# Designing a minibinder for a DUF1697 protein

The target is a DUF1697 domain-containing protein from Listeriaceae.

Target sequence: MKYIIFLRAINVGGNRKIKMADLKEAFHSEGYPNITTYIQSGNVIAEREETNHEAIQQEVEALIKKHFDFDVPAVAFNLSEYEEVLKRNPFDEEKVMVHFLDRVPEEAAINNLGQLSQDDRDKSVLVGRFLFISLKAGVSDSLYSNKFVEKVLQVKATARNWNTVLKMAEKVNIK

Starting binder sequence: QNFGMSEEEQISFAVREGNKEADKVLEEAFKEGLSLKELRKKLRAKIKEFAKKYVSEKDKKSFLDQLGYYLFGVEQ

The predicted pose of the binder on its target:
Amino acid sequence: MKYIIFLRAINVGGNRKIKMADLKEAFHSEGYPNITTYIQSGNVIAEREETNHEAIQQEVEALIKKHFDFDVPAVAFNLSEYEEVLKRNPFDEEKVMVHFLDRVPEEAAINNLGQLSQDDRDKSVLVGRFLFISLKAGVSDSLYSNKFVEKVLQVKATARNWNTVLKMAEKVNIK
Amino acid sequence: QNFGMSEEEQISFAVREGNKEADKVLEEAFKEGLSLKELRKKLRAKIKEFAKKYVSEKDKKSFLDQLGYYLFGVEQ
């Protein structure tokens, strides 16, 4: 089956530099056929028979560590799961950021986020492994930084702007 | 300090240092149990203070946008 895979924070600010050709070669050497990437931010389309996204995430994290010596979290969605991000975005006219989560957070952490964000200017909606953020004043004024989200929800997370989410959907013929 | 750095390198350095300051504010806020309103106010003040000290007026918008994306862990 096909997976959409997001790698956290490669090629950001001159850190964790990975050439896309080297990334594709690393995947090929580990038995992944037909690797596609979009831009340099670790947006990957891969094929694997494994059905468990956690196993895919662990395998990819190990692959990155083996070939590049970086500890890079990976978050993976099969096409059916990824289709849900498109269907469940509750915001239609605003700048939207999505935090993709490596697992469903515990209920206590979800409630904590709800309490912490109750009166916040920027709206947030959590659906399964997707945290949708509507940004009112731009990214610099948001409280939903990667570190904040990971600490409050007790998960690993990586963010993408909505344009990137749509581009990845196009590449796998969703919508 | 920006000795021998291009304008682009100066902004990148400022973004990395601004992220460290933001991280400190977040860690203190979680330790102290600050509300989101208090956290936002403290974070905004710290980033504004940092930008005033290290970033030229013409570069402030670019710096704030880049810092925001850096804090989200995404590249533009």
């Amino acid at each position: 089956m096909k997976y959409i895979i997001f790698l956290r924070a490669i090629n950001v600010g001159g850190n964790r530099k990975i050439k896309m050709a080297d990334l594709k070669e690393a995947f090929h050497s580990e038995g992944y056929p037909n690797i596609t990437t979009y831009i340099q931010s670790g947006n990957v389309i891969a094929e694997r028979e494994e059905t468990n996204h956690e196993a895919i995430q662990q395998e990819v994290e190990a692959l990155i560590k083996k070939h590049f010596d970086f500890d890079v979290p990976a978050v993976a969605f099969n096409l059916s799961e990824y289709e849900e991000v498109l269907k469940r975005n509750p915001f239609d006219e605003e700048k939207v950021m999505v935090h993709f989560l490596d697992r469903v957070p515990e209920e206590a952490a979800i409630n904590n986020l709800g309490q912490l964000s109750q009166d916040d200017r920027d709206k947030s909606v959590l659906v399964g492994r997707f945290l949708f953020i509507s940004l009112k004043a731009g990214v610099s004024d948001s409280l939903y930084s990667n570190k904040f989200v990971e600490k409050v929800l007790q998960v690993k997370a990586t963010a993408r702007n909505w344009n990137t989410v749509l581009k990845m959907a196009e590449k796998v013929n969703i919508k | 300090q920006n000795f021998g750095m291009s304008e682009e390198e100066q902004i990148s350095f400022a973004v990395r240092e601004g992220n460290k300051e933001a991280d400190k504010v977040l860690e203190e806020a979680f330790k102290e149990g600050l509300s989101l309103k208090e956290l936002r106010k403290k974070l905004r003040a710290k980033i504004k203070e940092f930008a005033k000290k290290y970033v030229s007026e013409k570069d402030k918008k670019s710096f704030l946008d880049q810092l925001g994306y850096y804090l989200f862990g995404v590249e533009q």

All structures and binding outcomes here are computed predictions, not measurements.

## 1. What does E75M do in the binder's tail?

E75M is predicted to bind worse, so the starting sequence remains the working design. The glutamate, in the loop after helix 3, only grazes target N11, V12 and S41. The variant cannot be placed reliably, but a hydrophobic side chain may be a poor fit for a position with so little contact.

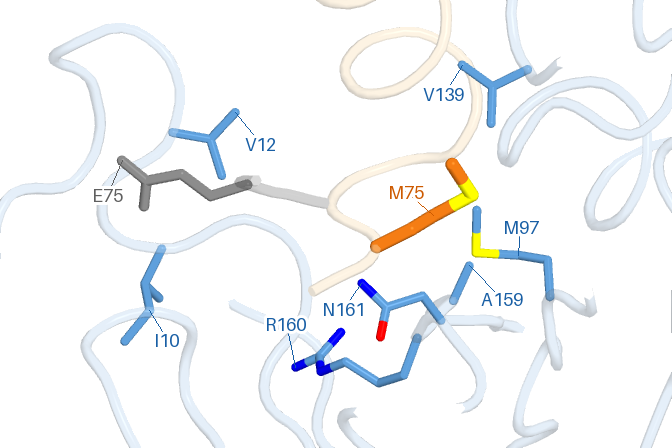
E75M laid onto the earlier design's pose, with the old side chain gray, the new one orange and target residues, including V12, M97 and A159, blue. Throughout, dashed lines are the polar contacts of just the one model drawn; the discussion ignores those that don't recur across predictions.

## 2. How does Y70L fare on helix 3?

Predicted binding is worse with Y70L, and the tyrosine stays. It rests against target V12, and the leucine version has no dependable binding geometry. The broad ring may cover this target loop better than leucine can.

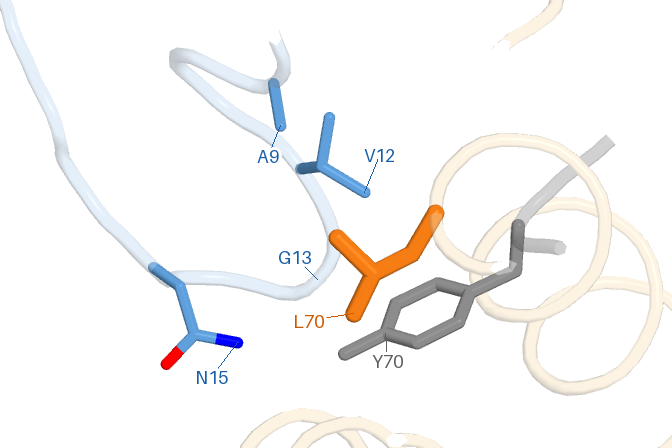
Y70L beside target A9, V12, G13 and N15.

## 3. What happens when L64D adds a negative charge?

L64D is predicted to bind worse and is dropped. The leucine, on helix 3, lies against target S140. The variant's placement is uncertain, though aspartate could be costly to bury or be repelled by the neighboring target D141.

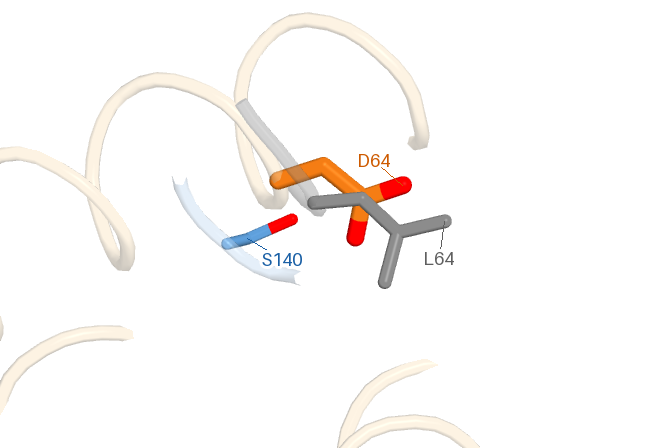
L64D beside target S140.

## 4. What is the effect of R40M on helix 2?

This design is predicted to bind far worse, so R40 is retained. The arginine forms a salt bridge with target D120, hydrogen-bonds to the backbone of target D141 and leans on target L143, although it sits near the target's positive R121. No trustworthy pose emerges for methionine. It can make neither polar interaction, which probably outweighs any relief from charge repulsion.

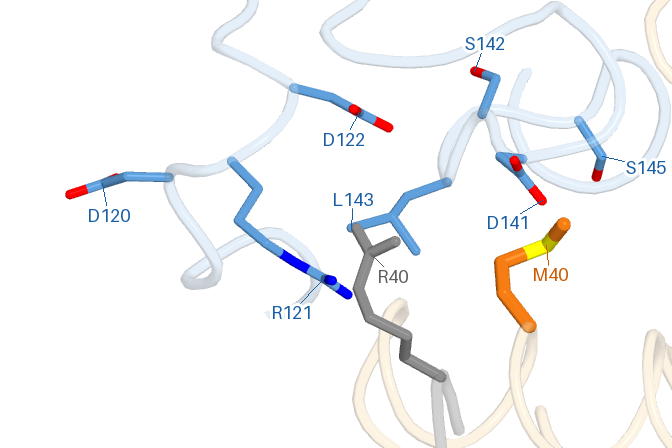
R40M among target D120, R121, D141 and L143.

## 5. How does the aromatic replacement L39F turn out?

L39F is expected to bind worse and is set aside. The leucine, on helix 2, contacts target L143. The phenylalanine variant cannot be positioned with confidence, so a poor fit of its large, nonpolar ring is only a possible explanation.

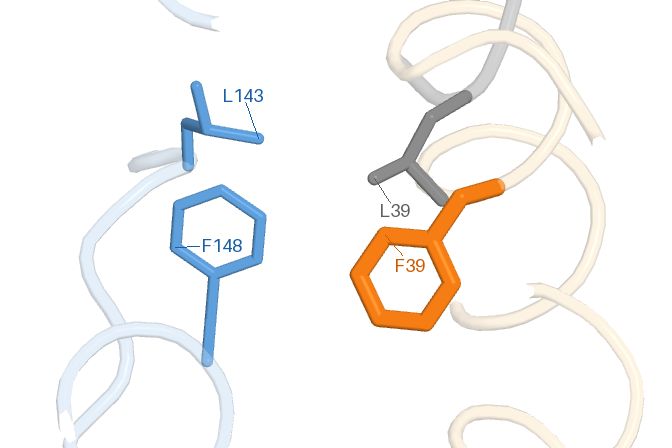
L39F near target L143 and F148.

## 6. What comes of L36M on helix 2?

L36M is predicted to bind better and becomes part of the working design. Leucine sits against target L116, L143 and F148. Methionine keeps those partners and also reaches target S117, D120 and Y144. Its longer, flexible chain probably follows this largely hydrophobic surface more closely than branched leucine does.

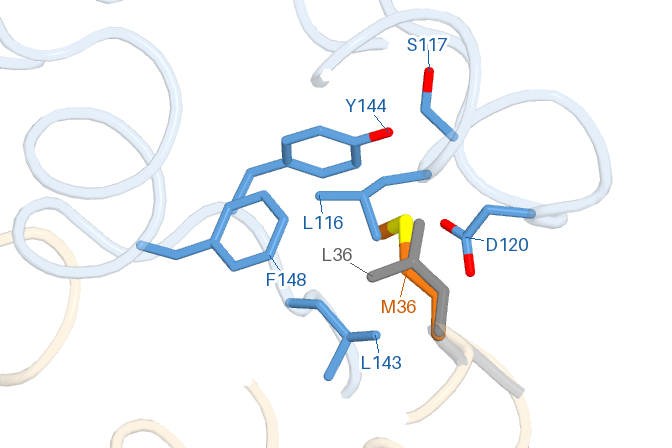
L36M with target L116, S117, D120, L143, Y144 and F148.

## 7. What does F72M change on helix 3?

With F72M, predicted binding is far worse, and the phenylalanine stays. Its ring nestles among target M97, H99, V139, S142, Y144 and A159, of which methionine keeps only M97 and Y144. Binder L26 also loses contact with target K147 and F148. A slender chain apparently cannot fill the space the ring occupies.

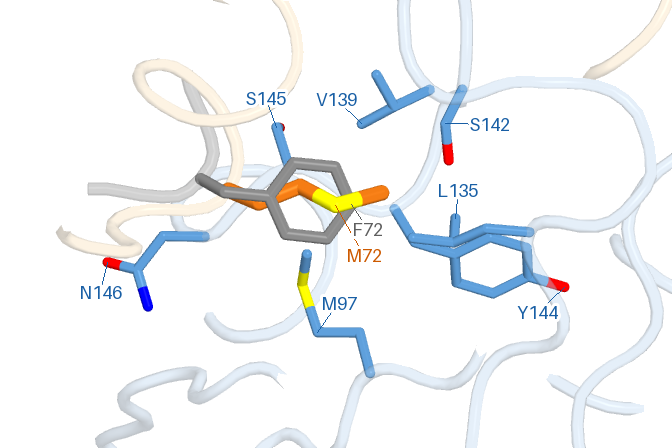
F72M among target M97, V139, S142 and Y144.

## 8. How does L39H compare with the working design?

L39H is predicted to bind far better and is carried forward alongside L36M. Leucine by now touches both L143 and F148 of the target, and histidine touches the same residues, so the contacts do not explain the gain. A ring smaller and more polar than phenylalanine may suit this spot, although L39F was tried without L36M.

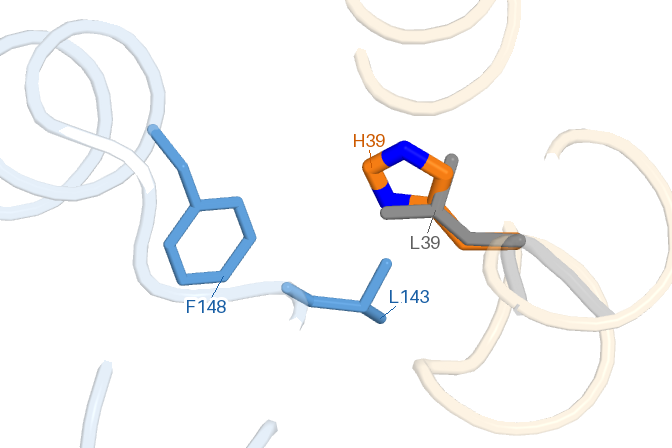
L39H near target L143 and F148.

## 9. What happens when L64K adds a positive charge?

Predicted binding is about the same, and L64K is not adopted. In this background, leucine and lysine both just brush target S140. Elsewhere, binder R40 gains packing with target R121, and binder R44 with target D141. Position 64 may accept positive charge more readily than negative, though L64D was made in the starting sequence.

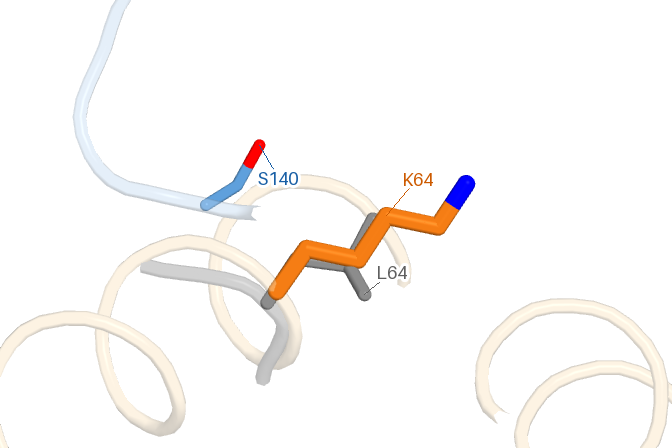
L64K beside target S140.

## 10. How does E75N fare in the tail?

E75N leaves predicted binding essentially unchanged, so the glutamate stays. Glutamate skims target N11, S41 and N161, while asparagine skims target I10, N11, V12, Q40 and S41. Binder F72 also picks up target L135. Together with E75M, this suggests that polarity matters more than charge here.

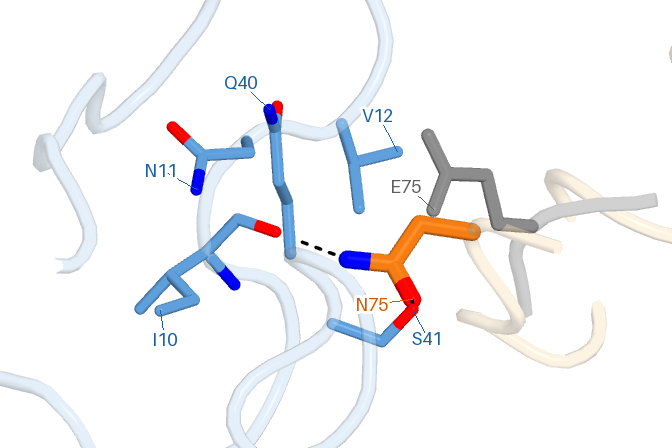
E75N near target N11, V12, Q40 and S41.

## 11. What does F72M do with H39 in place?

F72M is predicted to bind worse here too and is rejected. Methionine retains target M97, V139 and Y144 and adds L135, but gives up H99 and S142. Binder H39 also loses target F148. New contacts from binder R16 and Y70 to target G13, and from binder R40 to target R121, do not appear to make up for the ring.

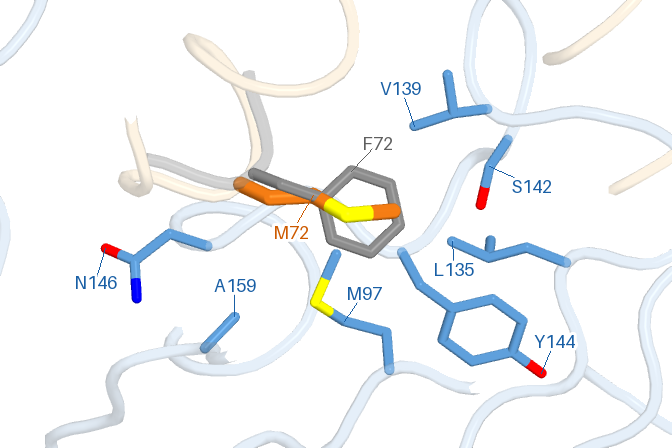
F72M among target M97, L135, V139 and Y144.

## 12. What is the effect of G73L just after helix 3?

The G73L design is expected to bind worse, so glycine remains. This loop residue lightly meets target V12, and leucine adds only glancing contact with target A9, A159 and R160. Binder E27 gains a salt bridge to target K147, and binder R40 and R44 gain packing, but binder H39 loses target F148. Hydrophobic bulk with no snug site may disturb the fit elsewhere.

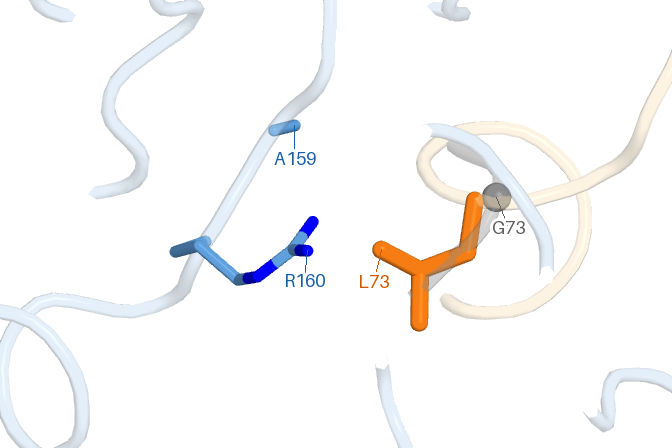
G73L beside target A159 and R160.

## 13. How does G73E turn out?

G73E is predicted to bind about as well as the working design and is not kept. Where glycine makes little contact, glutamate forms a salt bridge with target R8, lies against target A9 and N146, and hydrogen-bonds to N146. The cost of stripping water from the charge, or of losing glycine's backbone freedom, may cancel these gains.

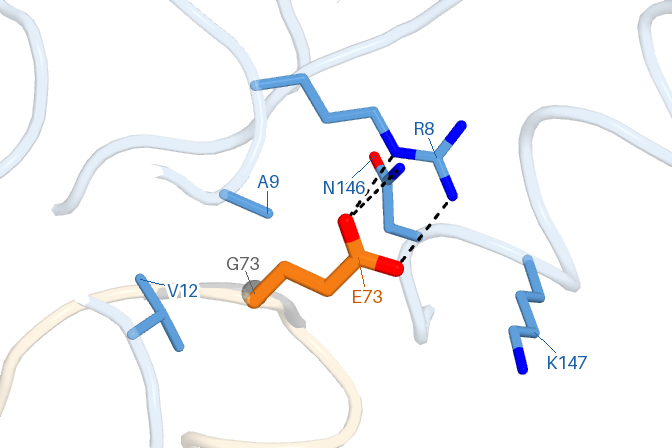
G73E with target R8, A9 and N146.

## 14. What comes of L43V on helix 2?

Predicted binding is far worse with L43V, and leucine is retained. Leucine only just reaches target L143, and valine has no consistent target contact. Binder H39 loses target F148, while binder R16 gains a hydrogen bond to the backbone of target G13. The direct contacts hardly explain so large a drop. Valine is shorter and less favorable in helices, so it may weaken the structure supporting binder positions 36, 39 and 40.

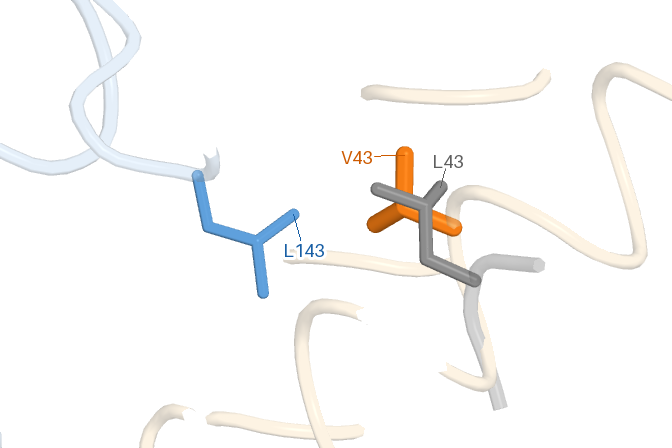
L43V near target L143.

## 15. What does L71K change on helix 3?

L71K is predicted to bind far worse and is discarded. The leucine's backbone hydrogen-bonds to the backbone of target N146, whereas lysine merely grazes target V12, S145 and N146. The binder shifts: its D23 and L26 lose target K147, including the D23 salt bridge, while its L26 meets target V152 and its F30 meets target N112 and L116. Lysine has the same backbone groups, so leucine's hydrophobic side chain probably helps hold them in position.

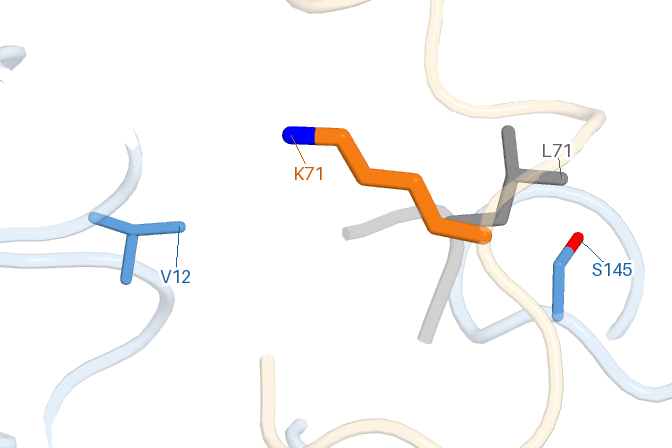
L71K near target V12 and S145.

## 16. How does R44Q fare on helix 2?

R44Q makes little difference to predicted binding, and the arginine stays. It forms a salt bridge with target D141 but lies near the target's positive R121. Glutamine hydrogen-bonds to D141 instead, and binder Y70 gains contact with target G13. Weaker attraction and reduced repulsion may roughly balance.

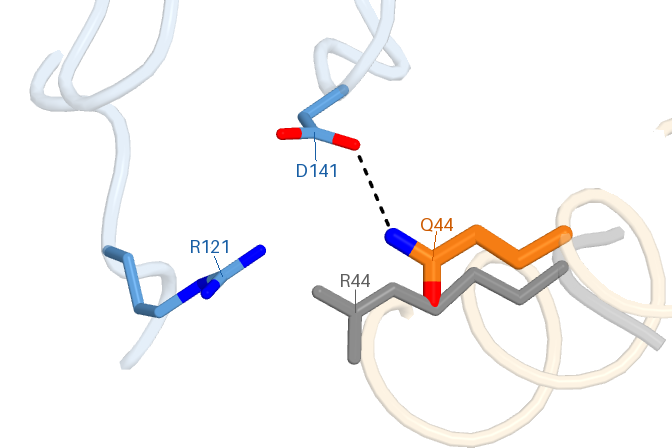
R44Q beside target R121 and D141.

## Which design is best overall?

The best design is L36M+L39H. It is predicted to bind far better than the start, with a confidently modelled interface.

Final binder sequence: QNFGMSEEEQISFAVREGNKEADKVLEEAFKEGLSMKEHRKKLRAKIKEFAKKYVSEKDKKSFLDQLGYYLFGVEQ

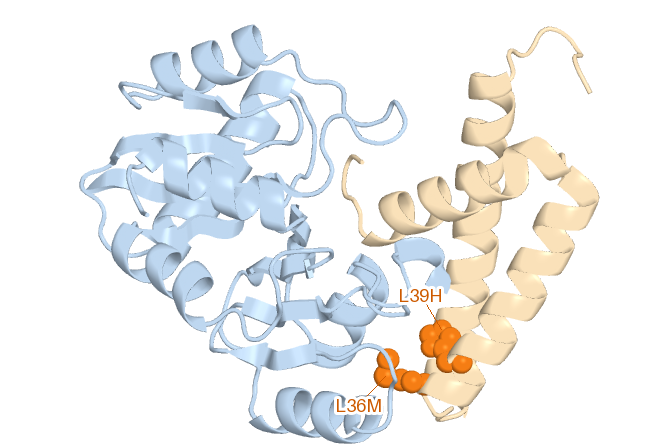
The final complex, with the target pale blue, the binder pale orange and the side chains from L36M+L39H as orange spheres.

## What does this target want from a binder?

On binder helix 2, the predictions favor a flexible methionine at 36 and a histidine at 39, both against target L143 and F148. They favor arginine at 40, which pairs with target D120 and D122 in the final model, and leucine at 43, probably as structural support.

On helix 3, they favor phenylalanine at 72 among target M97, H99, V139 and Y144, leucine at 71 for the backbone bond to target N146, and tyrosine over leucine at 70. On helix 1, where no replacements were tried, acidic D23 and E27 pair with target K147 and K151, while binder L26 and F30 add hydrophobic contact.

The binder tolerates glutamine at 44, lysine at 64, glutamate at 73 and asparagine at 75 without predicted gain. The predictions argue against methionine at 40 or 72, phenylalanine at 39, valine at 43, aspartate at 64, lysine at 71, and hydrophobic replacements at 73 or 75.